Mutating a minibinder against an archaeal tail assembly chaperone

The site posed a problem of mixed chemistry: exposed phenylalanine, methionine and proline side chains lay beside acidic and basic ones on a mostly helical surface. A binder had to cover the oily groups while accommodating the charges next to them. The target was a tail assembly chaperone from a Candidatus Pacearchaeota archaeon, possibly a single domain of it. All structures and binding effects were predictions and could be mistaken.

Target sequence: MNRKAQKTTGKDIRDSERVKGWKIDLRPYKQKLSVFNEQGMPVMRGTEQVEEVVDFDVKETLAGMCFTNKLMENPDIMFKAKAIADKIRAANNSVIVDNDEMEHLREAYALVNGLPERFIEYLERIRDAEEIRLKEDSETPADDKKG

Starting 94-residue minibinder: MKKKEKKIKISEEILEAMKEVLENEPYVEERYGDDPDYEKVKAILKSDELEITKDEYNAVLRFLALMYMTGGAKGAEKLFDLLQELYEEEEEKQ

Modelled complex:
């Protein structure tokens, strides 16, 4: 916790280089969906609809959101989206993204609207992602390479 | 003149990967049939040409992005990697 002791230097580095990271929870969550037969009719048990418990795939949904259509303006952005999506898919229960990656995800998030209620926890995982500090020993002295 | 409409040479591996992406999506026509980028992908495959315009290259990428967003990109990883490698090579020629 040397931030306070090196306020001027450390603060400038953190403000300008954004050493902050974000931890996004990728664990699936359970939802209940009605079961439908091949004719498109709800399966019933007496007077109640049969429901099955299915996972909401947070990881794959987030990876797909990286490619939100309005953001795909040129190949550089498309390859950036792919790199972020690959990172998400390679992760297990959570993914740590840097500020640049999180900015991309926030831009995609801002374009999403009108989603059903079952997406609420998914949206919260993105909006409420845990801000973390990337390793402090990576402090980038302003003149490290200059001498 | 359309001079400066520089063509990008693609490999036969890229063409084959494009075919594989479409073959792995059984409902591609129902899902994407009206999409103008998909129409360009089909035109490239029909022509069997190994040179494409920059606009056609971008259309392939946008179509892949659309597939990734809608969950239809099964088997597209190889194609994406090949297109990225090509893009990086073309940028280094600048």
């Amino acid at each position: 916790m040397n931030r306070k002791a090196q306020k001027t230097t450390g603060k400038d580095i953190r403000d300008s280089e954004r050493v902050k990271g974000w931890k996004i929870d990728l664990r699936p969550y359970k939802q209940k969906l009605s079961v439908f037969n091949e004719q498109g009719m709800p399966v019933m048990r007496g007077t109640e609809q049969v429901e099955e418990v299915v996972d909401f795939d947070v990881k794959e949904t987030l990876a797909g959101m990286c490619f939100t259509n309005k953001l795909m303006e040129n190949p550089d952005i498309m390859f950036k989206a792919k790199a972020i999506a690959d990172k998400i898919r390679a992760a297990n229960n959570s993914v740590i993204v840097d500020n640049d990656e999180m900015e991309h995800l926030r831009e995609a998030y801002a374009l999403v609207n009108g989603l059903p209620e079952r997406f609420i926890e998914y949206l919260e995982r993105i909006r409420d992602a845990e801000e973390i500090r990337l390793k402090e020993d990576s402090e980038t002295p302003a003149d490290d390479k200059k001498g | 003149m359309k001079k400066k409409e520089k063509k990008i040479k693609i490999s036969e591996e890229i063409l084959e990967a494009m075919k594989e992406v479409l073959e792995n999506e059984p409902y591609v026509e129902e899902r994407y049939g009206d999409d103008p980028d998909y129409e360009k992908v089909k035109a490239i495959l029909k022509s069997d040409e190994l040179e494409i315009t920059k606009d056609e290259y971008n259309a392939v990428l946008r179509f892949l992005a659309l597939m990734y967003m809608t969950g239809g990109a099964k088997g597209a990883e190889k194609l994406f990697d090949l297109l990225q490698e090509l893009y990086e090579e073309e940028e280094e020629k600048q």

The binder met the target with its fourth helix (Y57, L61, R62, A65, Y68, M69) and its fifth (E77, F80, Q84, Y87). Each round made one mutation in the reference, the best design up to that point.

Round 1 tested R62Y, replacing a binder arginine that lay against target M78. The variant ranked far lower than the starting design, which remained the reference. No reliable bound arrangement emerged, so the new contacts could not be read. A rigid ring may have fitted poorly where a flexible chain had rested on the methionine.

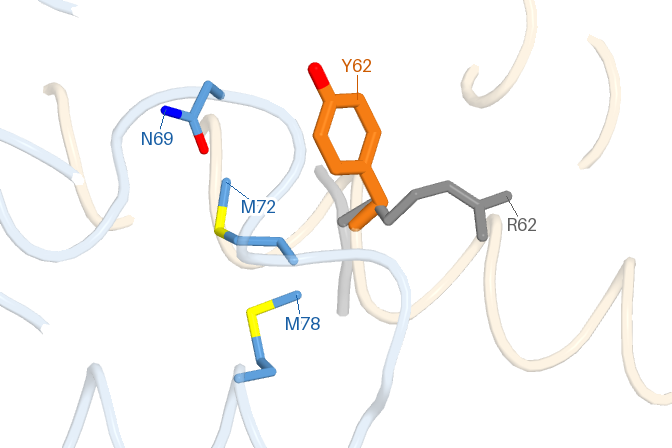
R62Y near target N69, M72 and M78, with the old side chain in gray, the new one in orange and target residues in blue. Throughout, dashed lines are the polar contacts of just the one model drawn; only those that persist from model to model count as bonds in the text.

In round 2, E77D shortened a binder glutamate that formed a salt bridge with target K82 but also sat near the like charge of target D86. It ranked higher and became the reference. The aspartate kept both the bridge and the acidic neighbor, so the contacts did not explain the gain. Possibly the shorter chain gave up less freedom on pairing with the lysine.

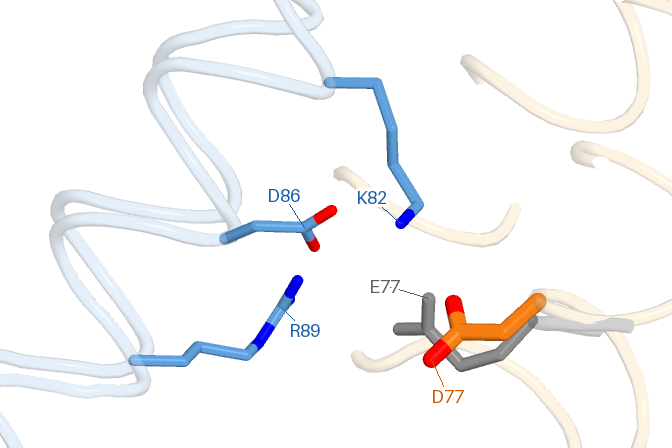
E77D with target K82, D86 and R89.

Round 3 introduced Y87K. The binder tyrosine had rested on target P75, D76 and F79 and hydrogen-bonded to D76. By the model, the variant was far less likely to bind. Lysine still reached P75 and F79 and made a salt bridge with D76, while binder E91 now lay near that same acid. An exposed ion pair was probably poor compensation for the ring's broad packing surface, and the new repulsion may have added to the cost.

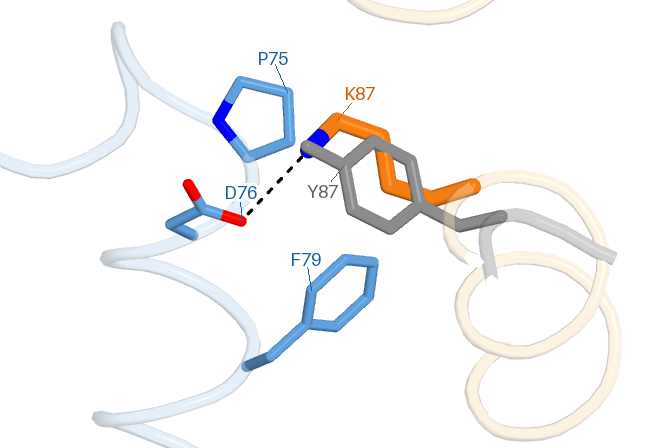
Y87K alongside target P75, D76 and F79.

D77S, in round 4, removed the binder charge that paired with target K82 and lay near D86. It scored about level with the reference and was not kept. Serine hydrogen-bonded to both residues. Binder Y68 shifted from target K82 toward A85, D86 and R89, and binder Y57 left target P75. A small polar group apparently could stand in for the acid, trading the salt bridge for relief from repulsion.

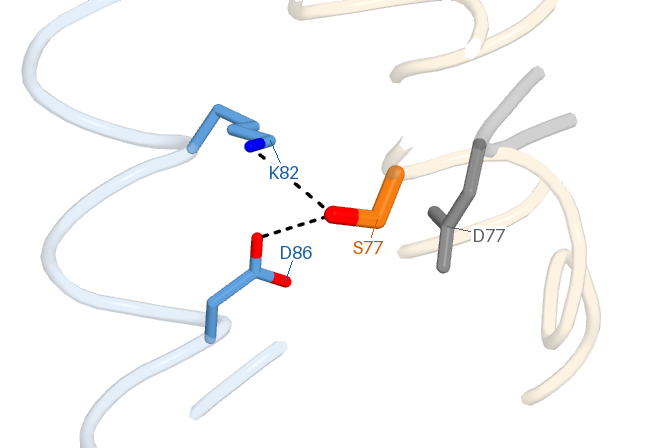
D77S with target K82 and D86.

Round 5 tried Q84Y, where the binder glutamine touched target F79. The ranking was essentially unchanged, and glutamine stayed. Tyrosine lay on the same phenylalanine and found no new partner, suggesting that this position had room for a ring but little use for it.

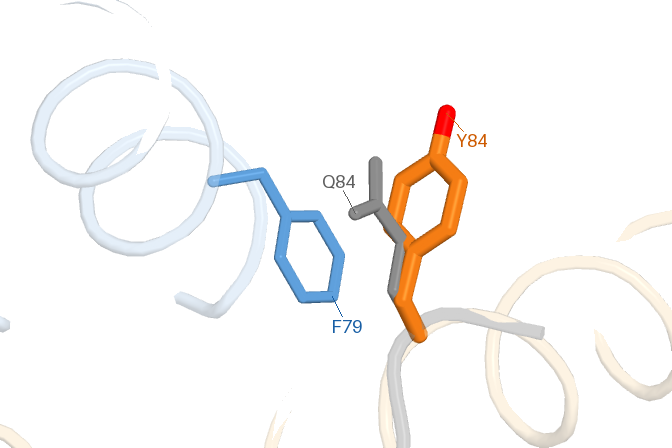
Q84Y beside target F79.

In round 6, A65F enlarged a binder alanine that sat against target F67 and M72. The calculation strongly disfavored it. Phenylalanine kept those contacts and added target M78, while binder R62 reached target M72 and binder Y57 lost target P75. Despite the added contacts, the stiff ring was probably too bulky for the space.

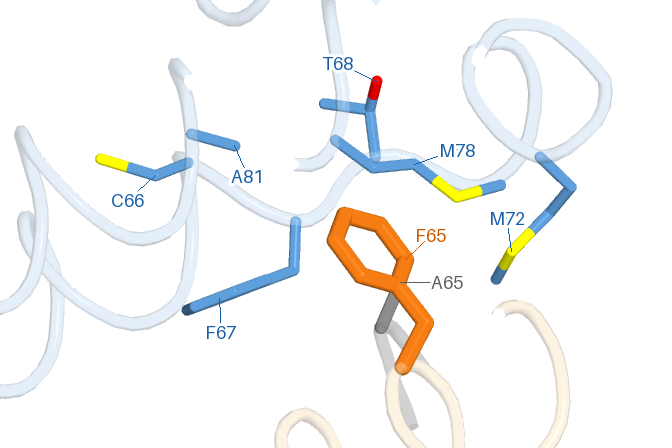
A65F among target C66, F67, T68, M72, M78 and A81.

Round 7 made D77Y, again replacing the binder aspartate next to target K82 and D86. This variant scored far below the reference. Tyrosine only grazed the two residues, and binder D81 took up a salt bridge with K82. Since serine had been tolerated, lost charge alone was an unlikely cause; the large ring seemed unable to make the close polar contacts available to a short side chain.

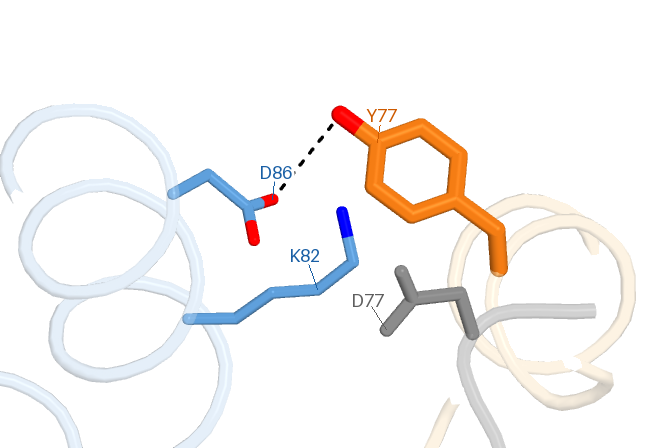
D77Y near target K82 and D86.

F80D followed in round 8, at a binder phenylalanine that in the reference pressed against target M78, F79 and K82. The model judged it much less likely to bind and gave no dependable pose. Although a lysine was nearby, the acid presumably removed important nonpolar packing and was costly to strip of water beside methionine and phenylalanine.

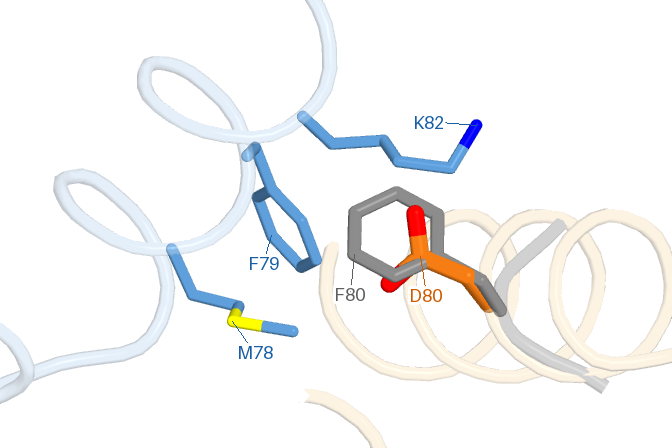
F80D, laid onto the earlier design's pose, with target M78, F79 and K82.

Round 9 tested F80L at the same contact with target M78, F79 and K82. It was neither favored nor disfavored, so phenylalanine was retained. Leucine preserved all of that packing, and binder D77 no longer sat close to target D86. Taken with the aspartate result, this suggested that the position needed hydrophobic bulk but not necessarily an aromatic ring.

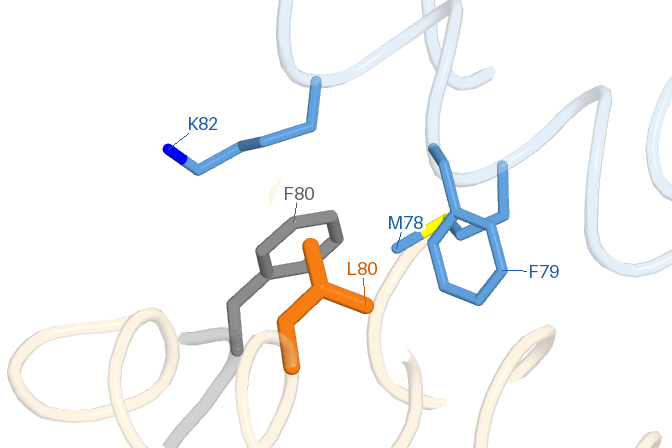
F80L against target M78, F79 and K82.

In round 10, L64V shortened a fourth-helix binder leucine that had no consistent contact with the target. It ranked lower. Valine made no steady contact either, but binder F80 gained target F67, binder D81 paired with target K82, and binder Y57 lost target P75. The effect was probably indirect: valine is smaller and less suited to helices, and may have supported the binding face less well.

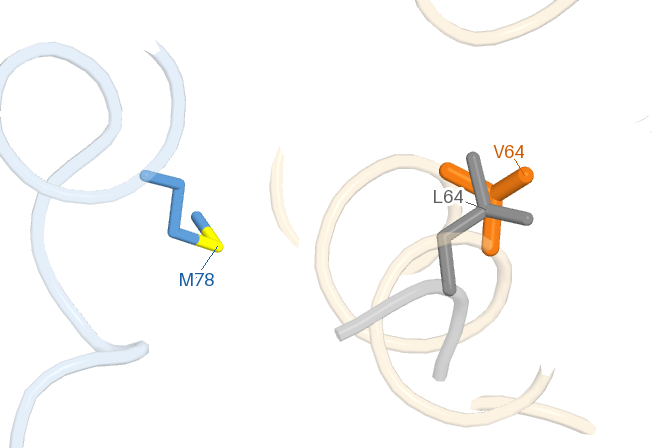
L64V with target M78.

Round 11 put a larger side chain at that non-contacting binder position with L64F. The variant scored below the reference. Phenylalanine also stayed off the target. Binder Y68 gained a hydrogen bond to target D86 and binder L83 reached target F79, but binder A65 and F80 lost target M72 and F79, respectively. With both a smaller and a larger residue disfavored, leucine's shape seemed to matter for positioning its neighbors.

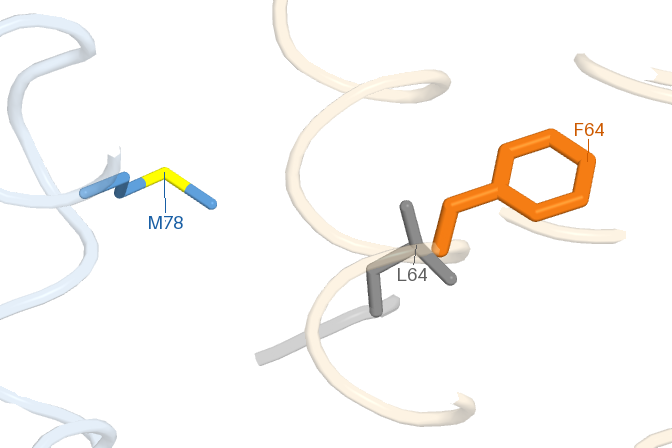
L64F with target M78.

Y87L, in round 12, replaced the binder tyrosine that covered target P75, D76 and F79 and hydrogen-bonded to D76. It was disfavored, though less severely than the lysine. Leucine held P75 and F79 but lost D76 altogether. Tyrosine probably suited this spot because it offered both a flat face for the nonpolar residues and a hydroxyl for the acid.

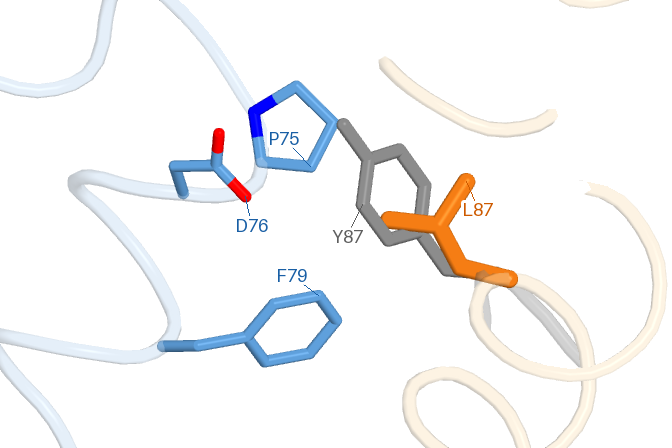
Y87L alongside target P75, D76 and F79.

Round 13 returned to the binder alanine against target F67 and M72 with A65L. It ranked about the same as the reference and was not adopted. Leucine touched target F67, M78 and K82. Binder N58, R62 and Y68 gained contacts with target M78, M72 and D86, respectively, while binder D77 lost its salt bridge and its acidic neighbor, and binder F80 left target F79. The interface apparently could rearrange around leucine as it could not around phenylalanine, with gains and losses cancelling.

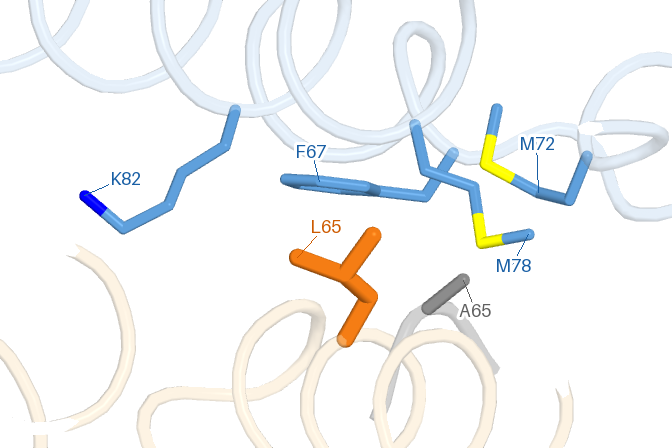
A65L among target F67, M72, M78 and K82.

In round 14, Y68F removed the hydroxyl from a binder tyrosine lying on target F67 and K82. By the model it was more likely to bind, and it became the reference, carrying E77D with it. The ring kept its packing, and the residue gained a backbone hydrogen bond with target R89. Shedding a hydroxyl that had no steady partner may have made the ring easier to bury and let it settle closer.

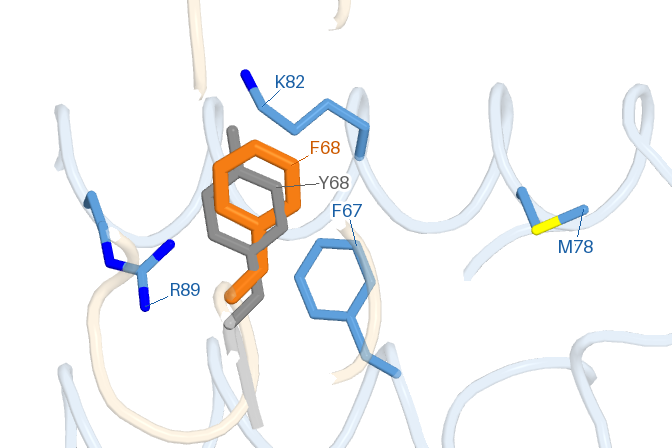
Y68F with target F67, M78, K82 and R89.

Round 15 tested V60I, at a fourth-helix binder valine without persistent target contacts. It scored on a par with the reference, and valine stayed. Isoleucine likewise did not engage the target, and the extra carbon was apparently easy to accommodate.

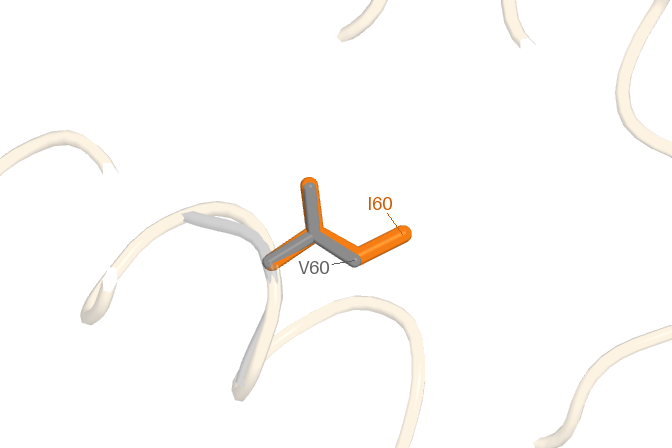
V60I, with no target residue near enough to be drawn.

The best design overall carried E77D and Y68F. It ranked far higher than the start, and its interface was predicted with confidence.

Final sequence: MKKKEKKIKISEEILEAMKEVLENEPYVEERYGDDPDYEKVKAILKSDELEITKDEYNAVLRFLALMFMTGGAKGADKLFDLLQELYEEEEEKQ

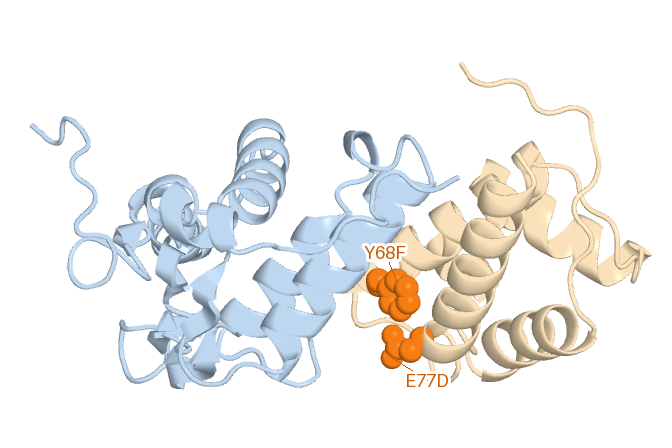
The whole final complex, with the target in pale blue, the binder in pale orange and the side chains that differ from the start as orange spheres.

The predictions favored a binder that covered the target's F67, M72, P75, M78 and F79 with closely fitted side chains. On the binder, that meant a hydrophobic residue at 80, either phenylalanine or leucine, phenylalanine over tyrosine at 68, and alanine or leucine at 65. Tyrosine was preferred at 87, where it also bonded to target D76, and a short polar residue, aspartate or serine, at 77 facing target K82 and D86. Arginine at 62 and the apparently supporting leucine at 64 were best left alone, while 60 and 84 tolerated the substitutions tried. Binder Y57, N58, L61 and M69 also touched the target but went untested. The changes to avoid, according to the calculations, were aromatic rings at 62, 65 or 77, an acid at 80, lysine or leucine at 87, and resizing 64, even where a change added contacts or a salt bridge.